Nanobody edits against a CxxH/CxxC protein from Bacillales

The binder covers a patch of strands and neighbouring loops on a CxxH/CxxC protein from Bacillales, possibly one domain of a longer chain. The patch takes in the target's N-terminus, a cluster of aromatic and aliphatic side chains, and several charged residues. The binder is a nanobody (VHH). All structures and outcomes here come from computation, and none has been measured.

Target sequence: MAVFRCDCGKGLSNSRCPNDIELILFTDYEWDSIQEKVHEGADIYDFEPKYDVWRCPECARIYVFKGVSLLYQYKLEK

Starting nanobody: EVQLLESGGGEVQPGGSLRLSCAASGFTFSDVAMSWYRQAPGKQREWVSEILSDGSTYYAESVKGRFTISRDNAKNTLYLQMSSLRAEDTAVYYCAKEVLRGVMYYPDHWGQGTLVTVKP

Structure prediction before any mutation:
Amino acid sequence: MAVFRCDCGKGLSNSRCPNDIELILFTDYEWDSIQEKVHEGADIYDFEPKYDVWRCPECARIYVFKGVSLLYQYKLEK
Amino acid sequence: EVQLLESGGGEVQPGGSLRLSCAASGFTFSDVAMSWYRQAPGKQREWVSEILSDGSTYYAESVKGRFTISRDNAKNTLYLQMSSLRAEDTAVYYCAKEVLRGVMYYPDHWGQGTLVTVKP
Repeated sequence: MAVFRCDCGKGLSNSRCPNDIELILFTDYEWDSIQEKVHEGADIYDFEPKYDVWRCPECARIYVFKGVSLLYQYKLEK
Repeated sequence: EVQLLESGGGEVQPGGSLRLSCAASGFTFSDVAMSWYRQAPGKQREWVSEILSDGSTYYAESVKGRFTISRDNAKNTLYLQMSSLRAEDTAVYYCAKEVLRGVMYYPDHWGQGTLVTVKP
């Protein structure tokens, strides 16, 4: 569990499970591959996203992490 | 050895107030971020509030405007002033020492907790 500070001033925490902060994000190619493997008997929970993605519920900023490093930040425009 | 000792919990009526304290030792208190977490019966431990070494404060939305985190670096003590208490605030409250790794704060030591009960 960790806390990250959104640029809007909100503290974001993933201490709850489930929570409203973490997004499960796959590309369409990844999702198609996962569906094929699940049809062949794989457990869907064995597939993890490449990156951790958090969304601030106050300002809708999206943060993409690799481990503890912030890779990308997206701010809602207009 | 890092030690965190919470106190100040008890029973209170809805709308009441309590002040929690956390006595800290075994580290340079003024250099680190500190936080409060809580755990209600049957639920997972959830973040409540955080105060950085520079005094900046952050709150979970559910407590914002009702709870105030503060620190006294001379006394090595973390505080949580709780007001307008509701039944859903009933929980064991934990003091935590945090470490910064990259852009994320992680609790690395916990107190034993102090029980806050808000009567229905």

Numbering runs sequentially along each chain and follows no antibody scheme. At the start, the binder's CDR3 lays V103 and M104 against target F4 and F65, while the backbone of binder Y105 hydrogen-bonds to that of target V3. In CDR2, L52 and Y58 meet target R5. The framework also takes part: W47 covers target V3, G11 and S13, and binder E46 and E61 form salt bridges with target R16 and K10, respectively. Each round edits the parent, meaning the best design so far.

1. Change: E50Q. Predicted effect on the binder's hold on the target: neither tighter nor looser. Binder E50, in CDR2, only grazes target V3, whereas the neutral glutamine hydrogen-bonds to target R5. A like-charge approach between binder K64 and target K10 also disappears. Both changes look helpful, but giving up a negative charge near R5 may offset them. The starting design remains the parent.

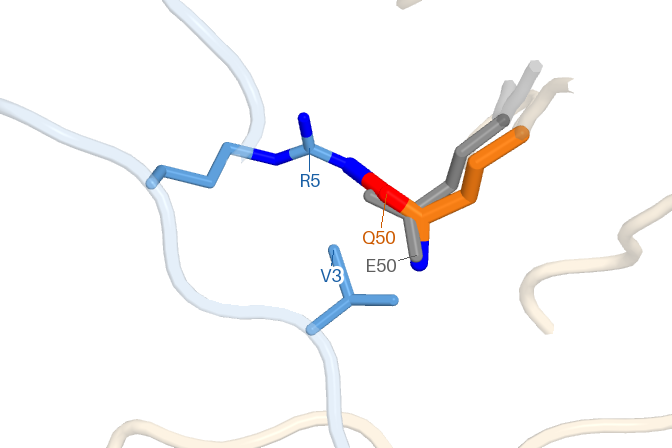
E50Q, with the old side chain in gray, the new one in orange, and target V3 and R5 in blue. Dashes in these pictures mark polar contacts in a single prediction; some don't hold up in repeat predictions, and the text doesn't count them.

2. When M104R is applied, contact with the target is predicted to strengthen. This CDR3 methionine lies against target A2, F4, W54 and F65. Arginine keeps those neighbours and adds a salt bridge to target D52 and a hydrogen bond to the backbone of target G67. Its long stem can plausibly stand in for methionine while its charged tip reaches polar partners. Elsewhere, binder E50 settles against target V3, binder V103 loses its backbone hydrogen bond to target V68 and its contact with L70, and binder Y106 leaves V68. M104R is carried forward.

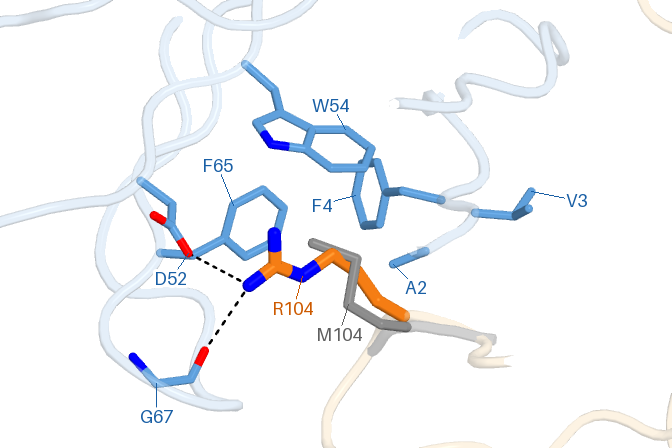
M104R among target A2, F4, D52, W54, F65 and G67.

3. Judged against the parent, the Y105F variant's modelled hold on the target is neither firmer nor looser. Either residue at this CDR3 position makes the same backbone-to-backbone hydrogen bond with target V3. That bond does not involve the tyrosine hydroxyl, which appears dispensable. The parent keeps Y105.

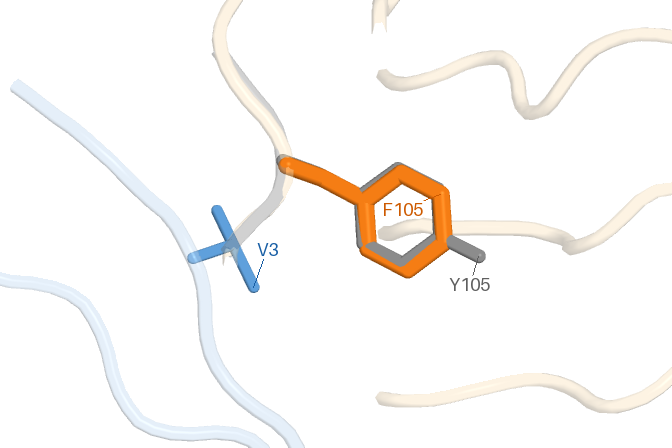
Y105F beside target V3.

4. R104Y is predicted to weaken binding to the target greatly. The parent's arginine rests on the target's aromatic cluster and bonds to target D52 and G67. The tyrosine variant cannot be placed reliably on the target, so it offers no contacts to compare. A rigid ring ending in a hydroxyl may fit this site poorly, though that is only a guess. R104 stays.

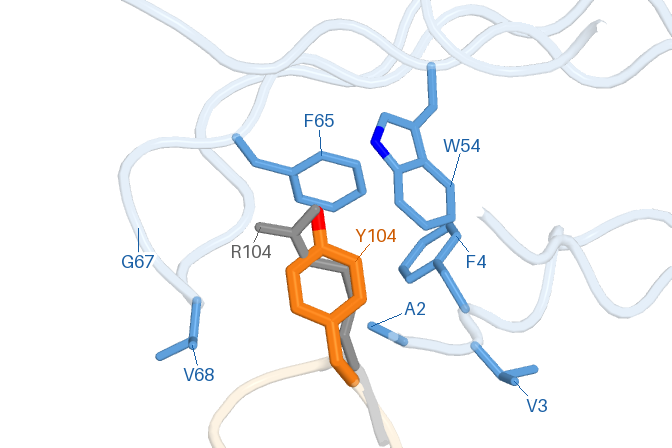
R104Y with target A2, F4, W54, F65, G67 and V68.

5. Flagging Y58D: probably looser than the parent, by prediction. In CDR2, Y58 hydrogen-bonds to target R5 and lies across R5, G9 and G11. Aspartate replaces all of this with a hydrogen bond to the backbone of G11. Binder S56 gains hydrogen bonds to target R5 and binder V103 regains target L70, while binder E50 slips off target V3. The likely cost is the loss of nonpolar cover over this strand, together with the penalty for drawing a carboxylate out of water. The edit is dropped.

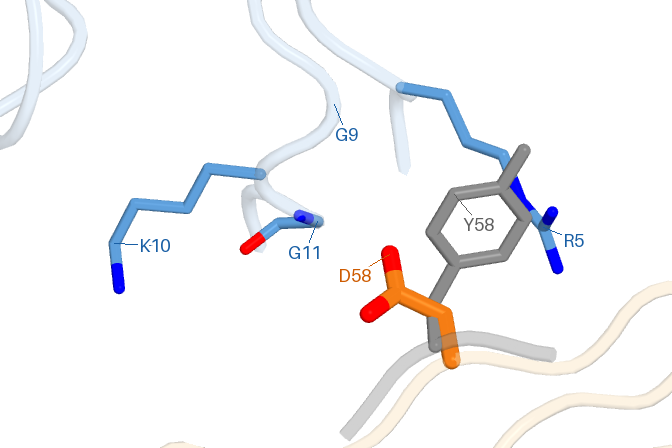
Y58D next to target R5, G9, K10 and G11.

6. Change: R101L. Expected effect on the binder's hold on the target: tighter. This CDR3 position touches target V68 both before and after the edit, and binder V103 recovers its contact with target L70. A valine side chain offers nothing to a positive charge, so nonpolar leucine is plausibly the better partner. The parent is now R101L/M104R.

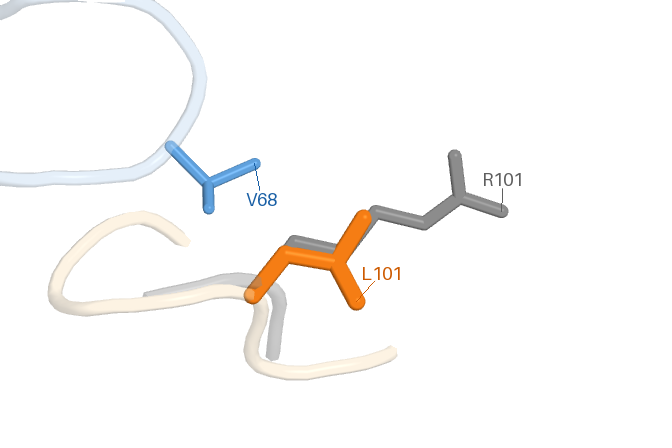
R101L beside target V68.

7. With P107V applied, contact with the target is expected to weaken sharply. Proline and valine alike only brush target M1 from this CDR3 position. Binder Y58 loses its contact with target G11, and binder E46 closes against target R16. These small shifts do not explain so large a loss. Proline restricts the backbone, so it may help hold CDR3 in its binding shape. P107 is retained.

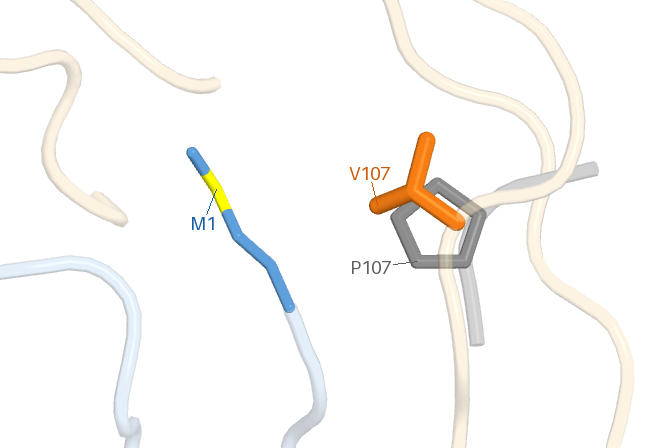
P107V near target M1.

8. Against the parent, the A33G variant's computed hold on the target is far looser. Neither residue at this CDR1 position makes lasting contact with the target. Binder E50 loses target V3 and binder E46 gains close contact with target R16, which hardly accounts for the result. Glycine removes a methyl group and frees the backbone, so the damage may lie in how the binder supports its own loops. A33 stays.

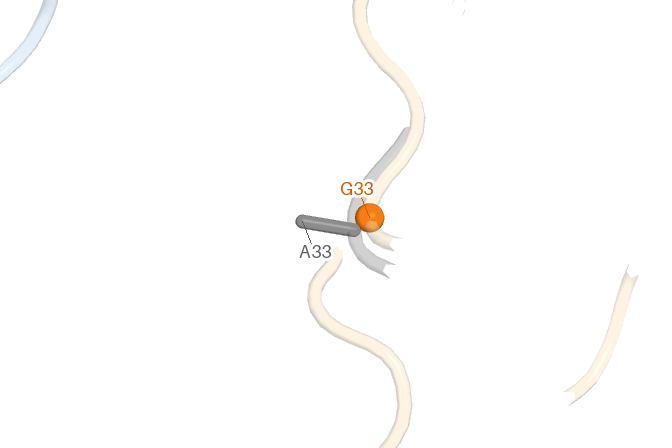
A33G, with no target residue close enough to be drawn.

9. E98I leaves predicted binding to the target essentially unchanged. E98, in CDR3, makes only glancing contact with target V3, and isoleucine has no consistent contact at all. Binder E50 again leaves V3, and binder E46 again leans on target R16. The same shifts accompany a large loss in round 8, which suggests that they decide neither result. The parent keeps E98.

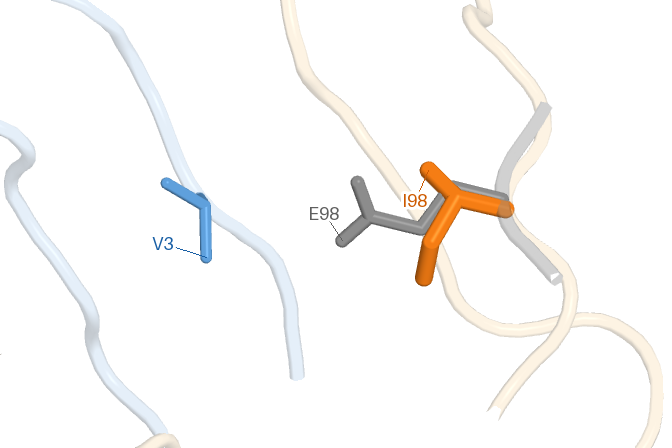
E98I near target V3.

10. Flagging R104Y, this time on the parent carrying L101: predicted to be much looser. As before, the variant finds no dependable position on the target to set against arginine's nonpolar contacts, salt bridge and hydrogen bond. Leucine at binder position 101 does not make tyrosine acceptable here, and the parent is unchanged.

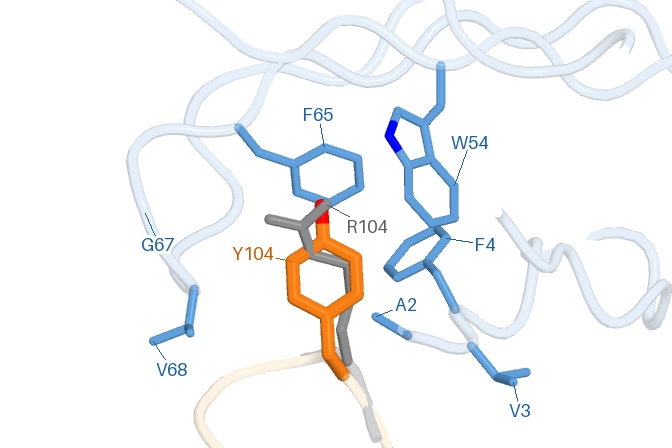
R104Y among target A2, F4, W54, F65, G67 and V68.

11. Change: R104I. Modelled effect on the binder's hold on the target: far looser. Isoleucine cannot reproduce arginine's bonds to target D52 and G67, and the variant's placement is too uncertain for its contacts to be read. Being nonpolar is evidently not enough at this position. A short side chain that branches near the backbone may fail to reach across target F4, W54 and F65 as methionine and arginine do. R104 is kept.

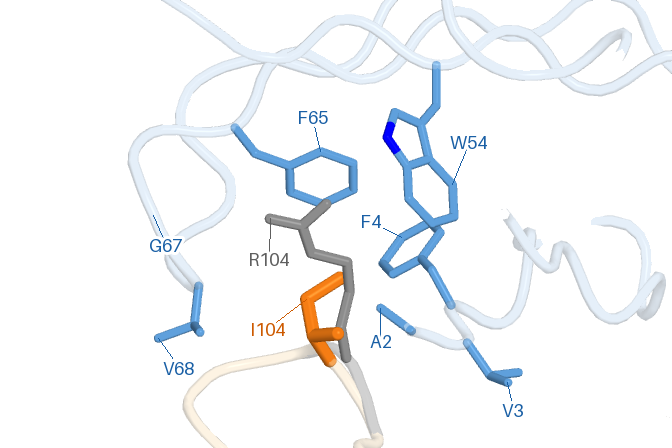
R104I with target A2, F4, W54, F65, G67 and V68.

12. When D54S is applied, contact with the target is predicted to persist about unchanged. Neither aspartate nor serine at this CDR2 position engages the target steadily. In the framework, binder E46 comes to rest against target R16, while binder R38 brings a like charge near that same residue. The edited side chain seems to lie outside the working interface, and the edit is not kept.

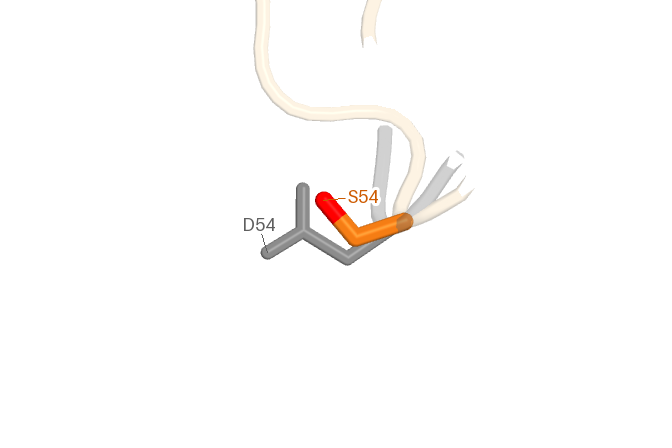
D54S, with no target residue near enough to appear.

13. Judged against the parent, the Y58T variant's predicted hold on the target is firmer. Threonine gives up the tyrosine's contact with target G9 but still touches R5 and G11. Around it, binder E50 forms a salt bridge with target R5, and binder S56 hydrogen-bonds to R5 through both backbone and side chain. A smaller residue may give R5 room to reach these partners. Aspartate also brings the S56 bonds in round 5, so they are not sufficient alone. Threonine's advantage may be that it keeps nonpolar contact, adds no charge and admits the E50 salt bridge. The parent becomes Y58T/R101L/M104R.

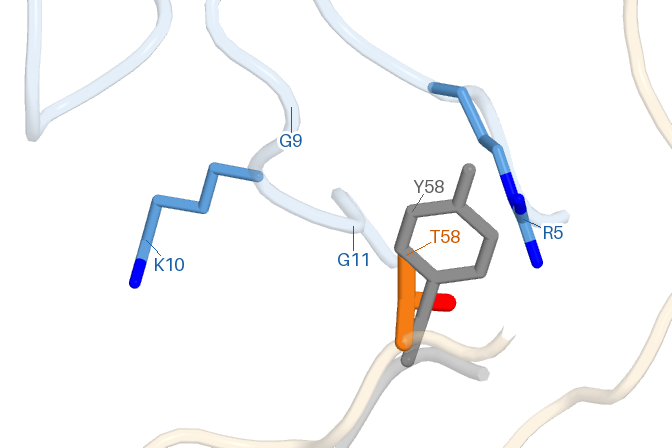
Y58T next to target R5, G9, K10 and G11.

14. R104F leaves computed binding to the target about where it is. Phenylalanine loses the bonds to target D52 and G67, but keeps contact with A2, F4, W54 and F65 and adds V68. Binder V103 regains its backbone hydrogen bond with target V68, and binder Y106 replaces P107 against target M1. Like charges separate at binder K64 and target K10, but approach at binder E61 and target E58.

The salt bridge to D52 is therefore not essential in this parent, where broader nonpolar contact and the restored backbone bond may compensate. The contrast with tyrosine could reflect its hydroxyl, but tyrosine is tried only on parents without T58, so the comparison does not isolate that group. R104 stays.

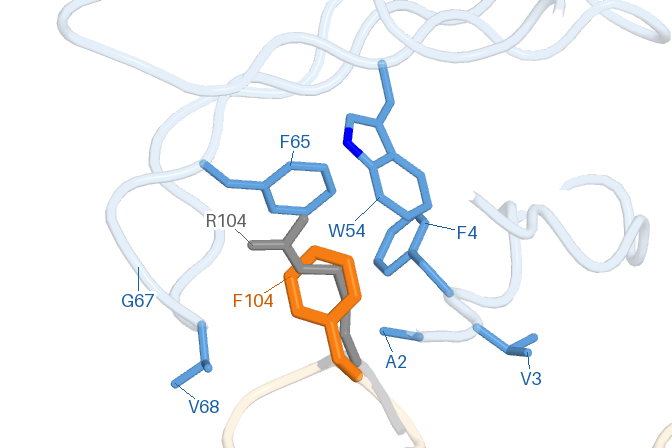
R104F among target A2, F4, W54, F65, G67 and V68.

15. Flagging Y105L: probably looser than the parent, as modelled. The backbone hydrogen bond to target V3 survives, and the only contact lost is between binder E50 and V3, which explains little. Since phenylalanine is tolerated here and leucine is not, an aromatic ring may help brace CDR3 or its neighbours. Y105 is retained.

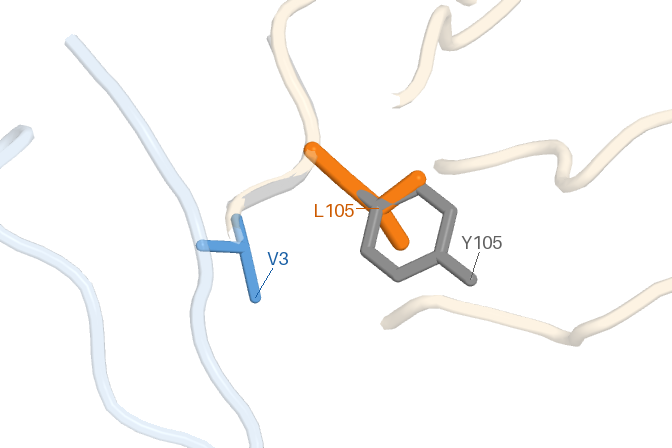
Y105L beside target V3.

16. Change: L52Y. Predicted effect on the binder's hold on the target: neither tighter nor looser. Tyrosine lies against target R5, as the CDR2 leucine does. R5 loses its salt bridge with binder E50 and its bond to the backbone of binder S56. Binder V103 also leaves target L70, while binder E46 gains close contact with target R16. The larger ring may make up for what it disturbs, but the contacts do not settle this. The edit is not carried forward.

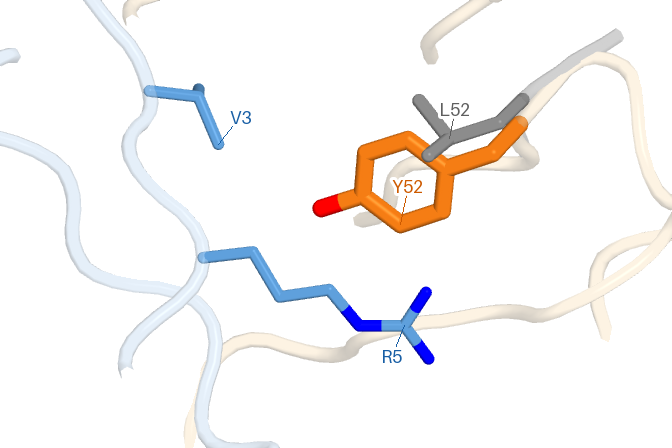
L52Y with target V3 and R5.

The best design overall is Y58T/R101L/M104R. It is predicted to bind far better than the starting nanobody, and its interface is modelled with confidence.

Final nanobody: EVQLLESGGGEVQPGGSLRLSCAASGFTFSDVAMSWYRQAPGKQREWVSEILSDGSTTYAESVKGRFTISRDNAKNTLYLQMSSLRAEDTAVYYCAKEVLLGVRYYPDHWGQGTLVTVKP

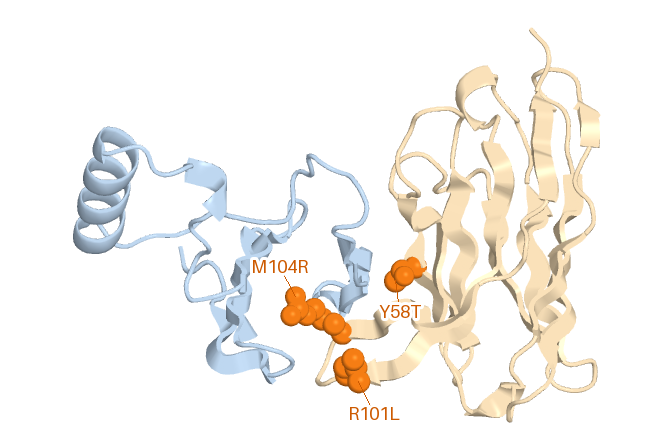
The whole final complex, with the target in pale blue, the binder in pale orange, and the side chains that differ from the start as orange spheres.

The predictions favor a binder whose CDR3 covers the target's nonpolar cluster. Binder position 104 needs a side chain that spans target A2, F4, W54 and F65. Arginine does so while reaching D52 and G67, and phenylalanine does about as well in the final background. Leucine is preferred to arginine at binder position 101, facing target V68. Alongside these, binder V103 covers target F4, F65 and L70, and binder position 105, whose backbone pairs with target V3, fares best with an aromatic ring.

Around target R5, the predictions favor small, uncharged threonine at binder position 58, with binder E50 and S56 as polar partners and L52 as a nonpolar neighbour. The binder's framework completes the modelled interface, although these positions go untested: W47 lies over target V3, G11 and S13, Y37 and W110 meet target M1, and E46 and E61 pair with target R16 and K10.

The binder edits to avoid, on these predictions, are tyrosine or isoleucine at 104, aspartate at 58, leucine at 105, glycine at 33 and valine at 107. Binder A33 and P107 make little or no contact with the target yet are costly to replace in these rounds, so they are best kept as likely supports of the binding loops.